Designing a nanobody against an Enterobacteriaceae lipoprotein

The target, a lipoprotein from Enterobacteriaceae: MSKLPFFIFLLFLTGCPGKGREGEASGIRQSIYIDRNYVCFTVDKKRILSRFILSTNGKHYKELLKGDFLHLSYPGTCFTVNLDRGIVYGTSYTIDNNNYYYTFIIDHEGNVVDLGEK

The starting nanobody, numbered sequentially along its chain: QVKLEESGGGSVQTGGSLRLTCAASGRTSSILEMGWFRQAPGKEREFVSGISWDGRSTGYADSVKGRFTISRDNAKNTVDLQMNSLKPEDTAIYYCAASRVWVSGLSFGQILYWGQGTQVTVSS

Structure prediction before any mutation:
């Protein structure tokens, strides 16, 4: 008389990792490093940047940084770019196959102000 | 993978002209900037000229402004460097370069592909 032990695995499916239908809309909001005209999409040398775009956000859309199909690690994830005060900027980027976005403005004192979802 | 093939190098007297061509093949749709660098004997490789994928942004090293003109042909996937008023100090190996990164103000941030180089010799 053979008995097969039954292992019951508790599978709690909390939240679907999901098949995002709107890639950027399903991305994670994450700030980037900004110091004057120097920006870094990551400063972690173990992370790989594969795509980015940084642009103005408004009626005069202008791209300032663009890259795709990349395999960059810090410090190659950093760029010198001219950023003006009082201009709203948006960025979208991919690190380790995860999509991220960030929106910000540089105030009149040169501080980076997060423009989040609100 | 992208392959870059240069042509048009050679020897010319001071004041002469040459036209270099770089042909890109392979996965070229992600190339955002193409251009030229040069290396003279005993010197470091230096930027000469660059052009954006849409042709709207061009850049030149100060030493070649007014004498060299970069242009592109979208139909042929080529980038040309017209070199006029050549001087002995322009003697170098000229390399085509391409990048999948573009920065406003036009400068190579990351160079991902290099050609084999073509010799330009300007005699006095």
């Amino acid at each position: 008389m053979s008995k097969l032990p039954f292992f019951i695995f508790l599978l709690f499916l909390t939240g679907c990792p999901g098949k995002g239908r709107e890639g950027e809309a399903s991305g994670i909001r994450q700030s980037i490093y900004i110091d004057r005209n120097y920006v870094c999409f990551t400063v972690d040398k173990k992370r790989i940047l594969s795509r980015f775009i940084l642009s103005t956000n408004g009626k005069h859309y202008k791209e300032l940084l663009k890259g795709d199909f990349l395999h960059l690690s810090y410090p190659g994830t950093c760029f010198t770019v001219n950023l003006d005060r009082g201009i709203v900027y948006g960025t979208s980027y991919t690190i380790d196959n995860n999509n991220y976005y960030y929106t910000f403005i540089i105030d009149h004192e040169g501080n980076v102000v997060d423009l989040g979802e609100k | 993978q992208v392959k870059l093939e240069e042509s048009g190098g050679g020897s010319v007297q001071t004041g002469g002209s040459l036209r270099l061509t770089c042909a890109a093949s392979g996965r070229t749709s992600s190339i955002l900037e193409m251009g030229w660098f040069r290396q003279a004997p005993g010197k470091e490789r230096e930027f000469v000229s660059g052009i954006s994928w849409d042709g709207r942004s061009t850049g030149y090293a100060d030493s070649v402004k007014g004498r060299f003109t970069i242009s592109r042909d979208n139909a042929k996937n080529t980038v040309d460097l017209q070199m006029n008023s050549l001087k002995p100090e322009d003697t170098a190996i000229y390399y085509c370069a391409a990048s999948r990164v573009w920065v406003s103000g036009l400068s190579f941030g990351q160079i991902l592909y290099w050609g084999q180089g073509t010799q330009v010799t300007v005699s006095s």

All structures and mutation effects described here were predicted by computer rather than measured.

The first design changed the binder's S to T at position 30, in CDR1, and W to M at position 102, in CDR3. S30 had touched target F69, while W102 lay against target E63 and L64 and paired its backbone with K66. Set against the start, predicted affinity came out far behind. No reliable pose emerged, and both mutations were dropped. Losing the broad aromatic ring may have mattered, though neither change was tested alone.

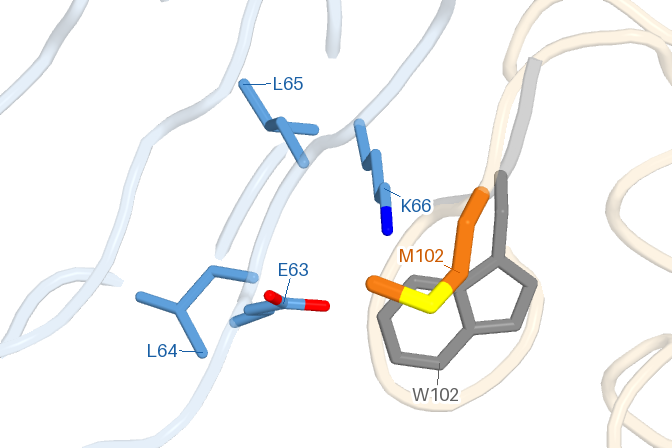
W to M at position 102 near target E63, L64, L65 and K66, with the old side chain gray, the new one orange and the target blue. Each close-up shows one of several predicted models, with close polar atoms joined by dashes; a bond that most other predictions lack is treated as absent in the text.

The second design changed R to S at position 100, V to S at 101 and S to N at 104, all in CDR3. R100 had contacted target D68 and F69, V101 sat among target F52, L70 and F79, and S104 paired its backbone with target L64. Predicted affinity turned out far lower, so the start was retained. The binder had no settled placement, perhaps because a small polar serine suits that hydrophobic patch poorly.

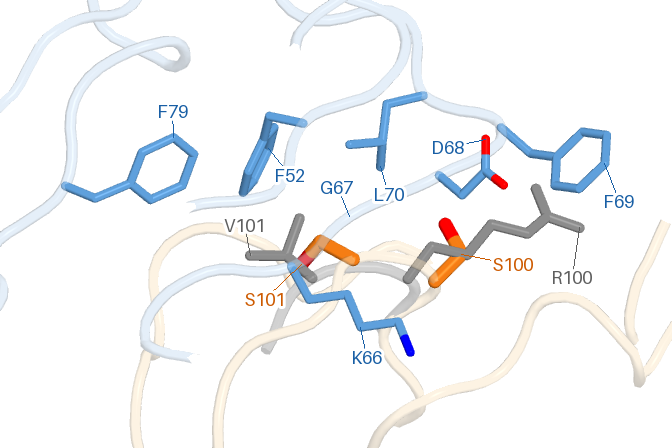
V to S at 101 and R to S at 100, laid onto the earlier pose near target F52, D68, F69, L70 and F79.

The third design changed S to A at position 29, W to Y at 102 and S to E at 104. S29 had no steady contact, while W102 and S104 held the backbone of the target strand at K66 and L64. This variant was a stronger predicted binder and became the best design so far. Both backbone pairings survived, although R100 lost its bond to target D68. E104 added a salt bridge with target K62, a plausible source of the gain.

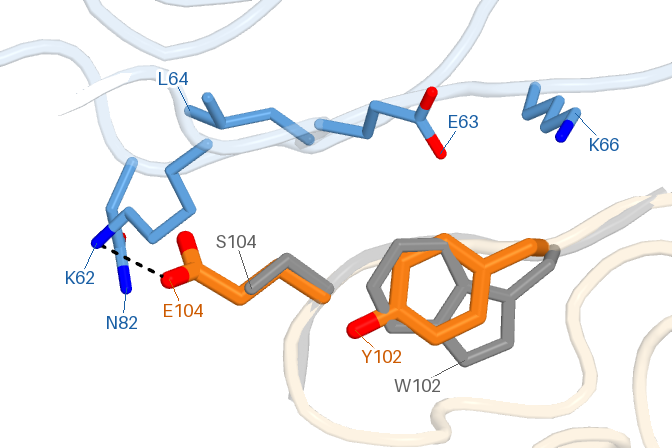
W to Y at 102 and S to E at 104 near target K62, E63, L64 and K66.

The fourth design changed L to Q at position 32, R to G at 100 and V to M at 103. L32 had touched target K66, R100 now met target F69 and L70, and V103 rested on target L65. Predicted affinity came out ahead of the best design so far, and all three were kept. Q32 and M103 held the same partners, G100 only grazed the target, and A29 reached target F69. These contacts do not clearly explain the improvement, but arginine was evidently dispensable.

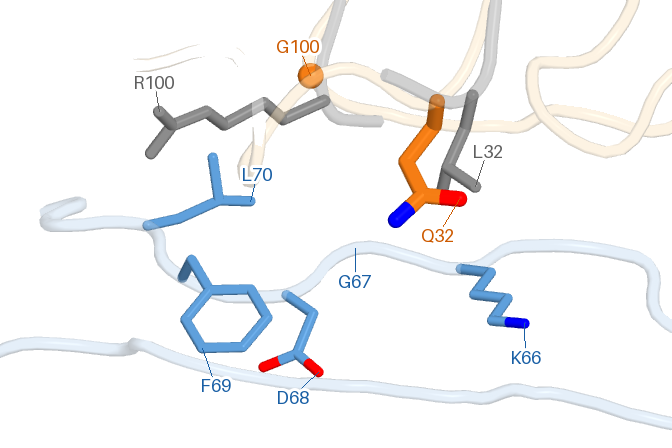
R to G at 100 and L to Q at 32 near target K66, G67, D68, F69 and L70.

The fifth design changed G to K at position 100, V to F at 101 and E to I at 104. G100 had skimmed the surface, V101 touched target F52 and F79, and E104 paired with target K62. Modelled affinity turned out much lower, and the design was discarded. It gave no dependable pose. Isoleucine cannot form the salt bridge, and phenylalanine may have been too bulky for valine's place.

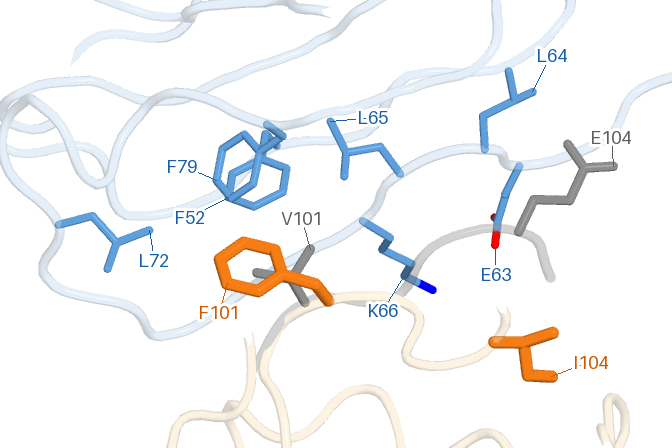
E to I at 104 and V to F at 101, laid onto the earlier pose near target F52, L64, L65 and F79.

The sixth design changed R to Q at position 56, in CDR2, V to T at 101 and L to F at 112. R56 had formed a salt bridge with target E63, V101 contacted target F52 and F79, and L112 brushed target L70. This variant was predicted to bind far more weakly and was set aside. Its placement was uncertain. Threonine resembles valine in shape, but its hydroxyl may be costly against aromatic rings; the other mutations could also be responsible.

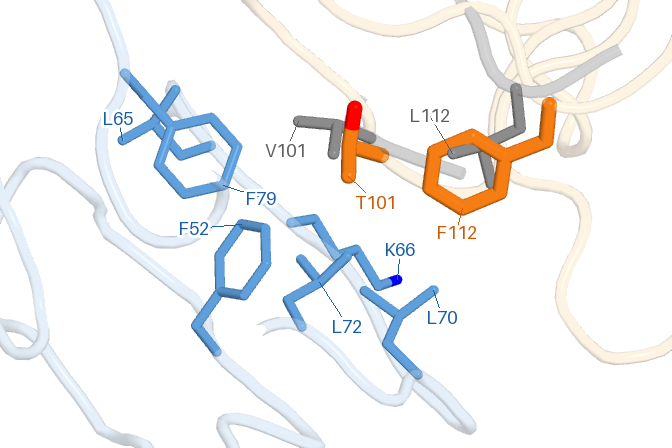
V to T at 101 and L to F at 112 near target F52, L70, L72 and F79.

The seventh design changed G to L at position 100, which had scarcely reached target L70, and I to L at 111, which had no steady partner. Computed affinity came out ahead, making this the best design so far. L100 settled against target L70, and L111 against L72. Binder Q110 gained hydrogen bonds to the backbone of target C78 and T80, as did S30 to that of F69. Better coverage of the target's leucines probably helped.

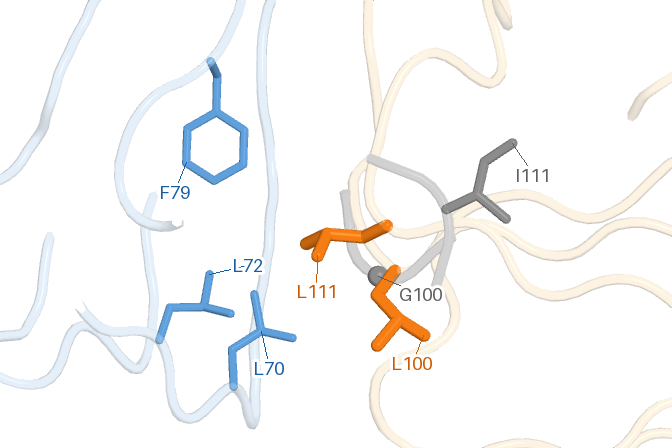
G to L at 100 and I to L at 111 near target L70, L72 and F79.

The eighth design changed L to Y at position 100, Y to R at 102 and L to Q at 111. The leucines had covered target L70 and L72, while Y102 lay along target E63 and K66. Predicted affinity turned out far lower, and nothing was kept. No convincing complex formed. Arginine may have been repelled by K66, and glutamine is a poorer partner for L72.

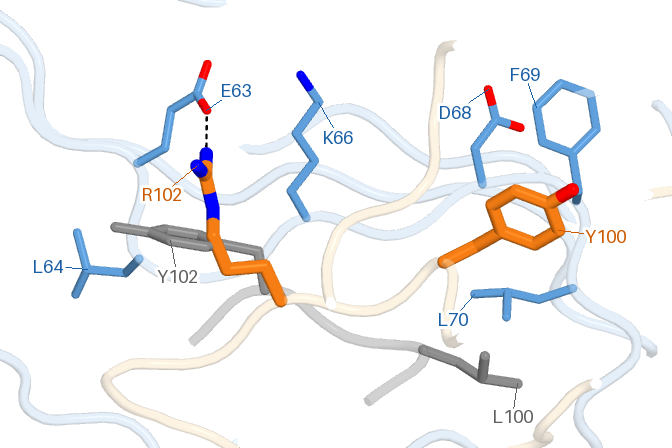
Y to R at 102 and L to Y at 100 near target E63, K66, F69 and L70.

The ninth design changed L to Q at position 100, beside target L70, and Y to W at 102, beside target E63 and K66. This variant was a much weaker predicted binder and was dropped. Q100 still touched L70, and W102 spread onto target L64 and L65, but binder Q32 lost target K66 and Q110 lost its bond to C78. The larger ring may have shifted its neighbors, although glutamine's part is unknown.

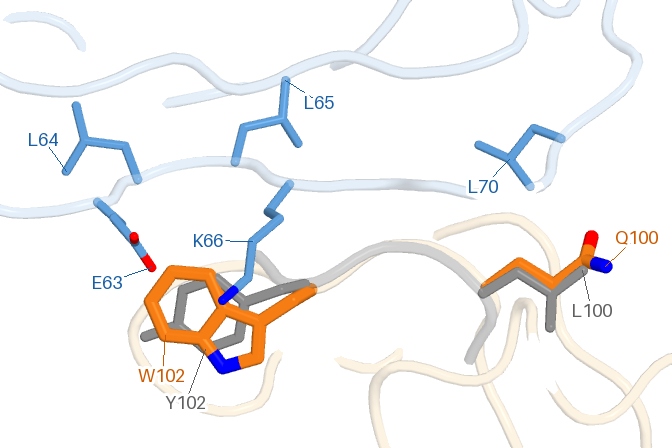
Y to W at 102 and L to Q at 100 near target E63, L64, L65, K66 and L70.

The tenth design changed R to H at position 27 and E to Q at 33, CDR1 residues with no steady target contact. Predicted affinity came out ahead of the best design so far, and both were carried forward. H27 hydrogen-bonded to the backbone of target F69, while Q33 stayed out of contact. That bond may explain the gain, though removing charges could also have contributed.

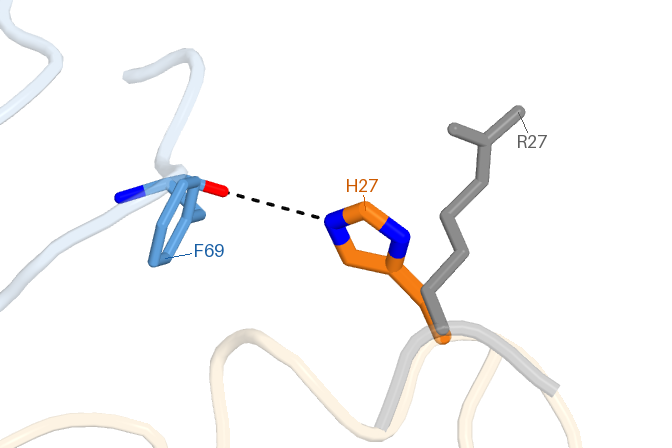
R to H at 27 near target F69.

The eleventh design changed D to E at position 54 and L to E at 100. D54, in CDR2, had formed a salt bridge with target K66 while sitting near the like-charged E63, and L100 touched target L70. Predicted affinity turned out about unchanged, so neither was adopted. E54 lost its bridge, as did R56, while E100 still leaned on L70. Position 100 apparently did not need to be strictly hydrophobic.

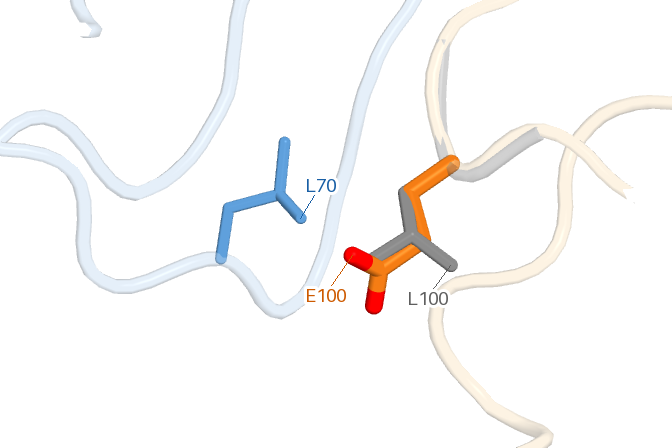
L to E at 100 near target L70.

The twelfth design changed A to S at position 29, I to L at 31 and Y to L at 102. A29 had touched target F69, I31 had no steady partner, and Y102 spanned target E63 and K66. This variant was expected to bind far more weakly and was rejected. S29 only grazed F69, and L31 remained unengaged. L102 kept the backbone bond to K66 but lost E63, as did R56, suggesting that backbone pairing alone could not replace the ring.

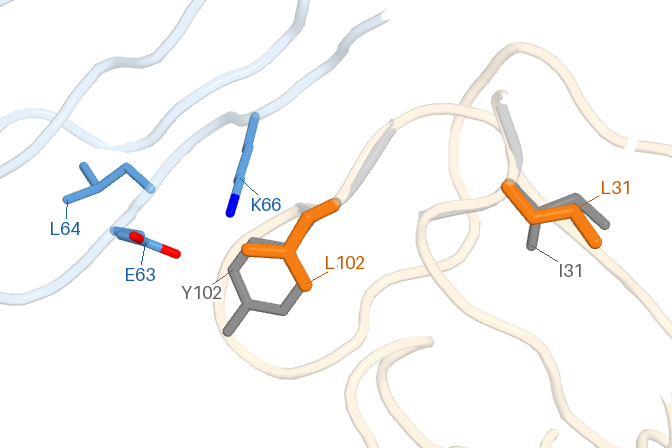
Y to L at 102 and I to L at 31, with target E63, L64 and K66.

The thirteenth design changed S to M at position 30 and Q to K at 32. S30 had hydrogen-bonded to the backbone of target F69, and Q32 lay against target K66 and G67. Modelled affinity came out behind, and the best design so far stood. K32 gained a salt bridge with target D68, but M30 merely touched F69, and the binder's A29, R56 and Q110 lost contacts. The new charge pair apparently did not repay those losses.

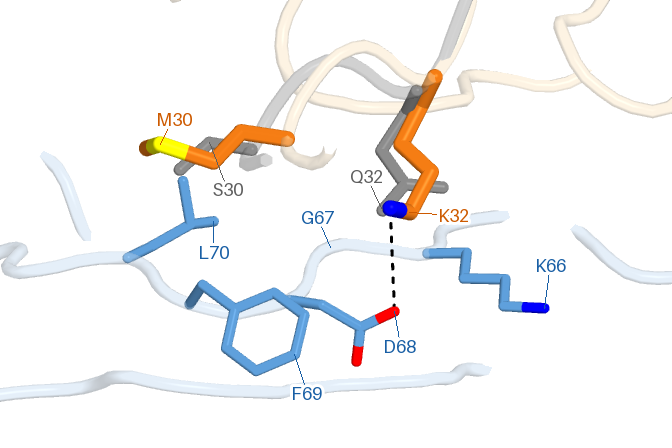
Q to K at 32 and S to M at 30 near target K66, G67, D68 and F69.

The fourteenth design changed D to Q at position 54, L to Y at 100 and Y to V at 102. D54 and Y102 had both engaged target K66, and L100 covered target L70. Predicted affinity turned out far lower, and the mutations were discarded. No trustworthy pose remained, possibly because K66 lost both its acidic and its aromatic partner.

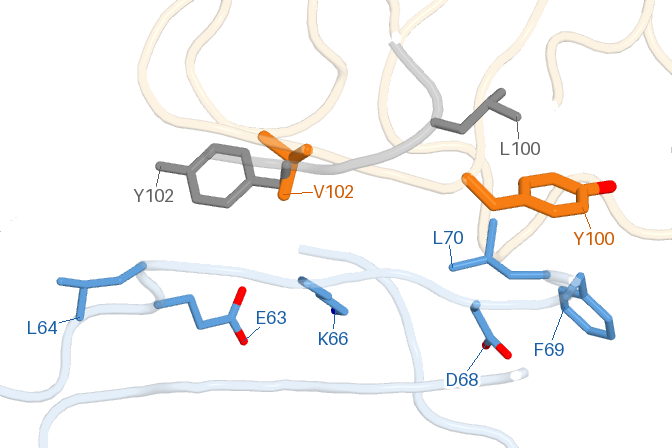
Y to V at 102 and L to Y at 100 near target E63, K66, F69 and L70.

The fifteenth design changed L to Y at position 100, against target L70, and Q to I at 110, which had touched target F79 and bonded to the backbone of C78 and T80. This variant was a far weaker predicted binder and was not kept. Y100 still reached L70, but I110, whose side chain cannot hydrogen-bond, lost steady contact. That loss likely hurt, though every design carrying Y100 fared poorly.

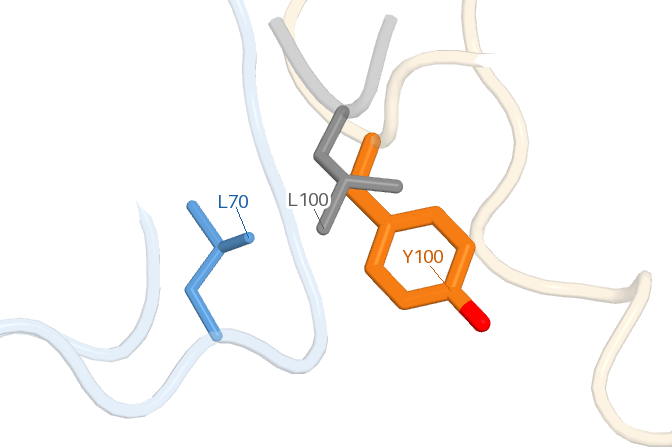
L to Y at 100 near target L70.

The tenth design was the best overall, with a confidently modelled interface and predicted binding far stronger than the start's: QVKLEESGGGSVQTGGSLRLTCAASGHTASIQQMGWFRQAPGKEREFVSGISWDGRSTGYADSVKGRFTISRDNAKNTVDLQMNSLKPEDTAIYYCAASLVYMEGLSFGQLLYWGQGTQVTVSS

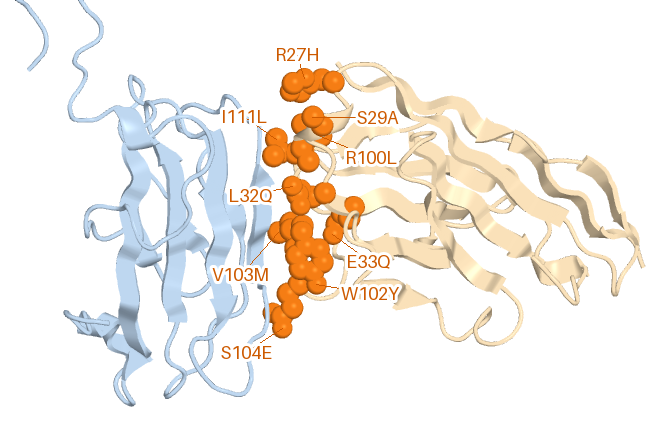
The final complex, with the target pale blue, the binder pale orange and side chains that differ from the start as orange spheres.

The predictions favor a CDR3 that pairs its backbone with the target strand at L64 and K66, with tyrosine at binder position 102, methionine at 103 against target L65, and glutamate at 104 facing target K62. The target's hydrophobic F52, F79, L70 and L72 suit valine at 101 and leucines at 100 and 111, while glutamine at 110 reaches the backbone of C78 and T80. Around this core, they favor hydrogen-bonding H27 and S30 and a small A29 beside target F69, with D54 and R56 opposite target K66 and E63.

They disfavor polar or bulky replacements for V101, non-aromatic residues at 102, tyrosine at 100, and nonpolar replacements at 104 or 110. Because mutations always came in groups, each of these preferences remains an inference.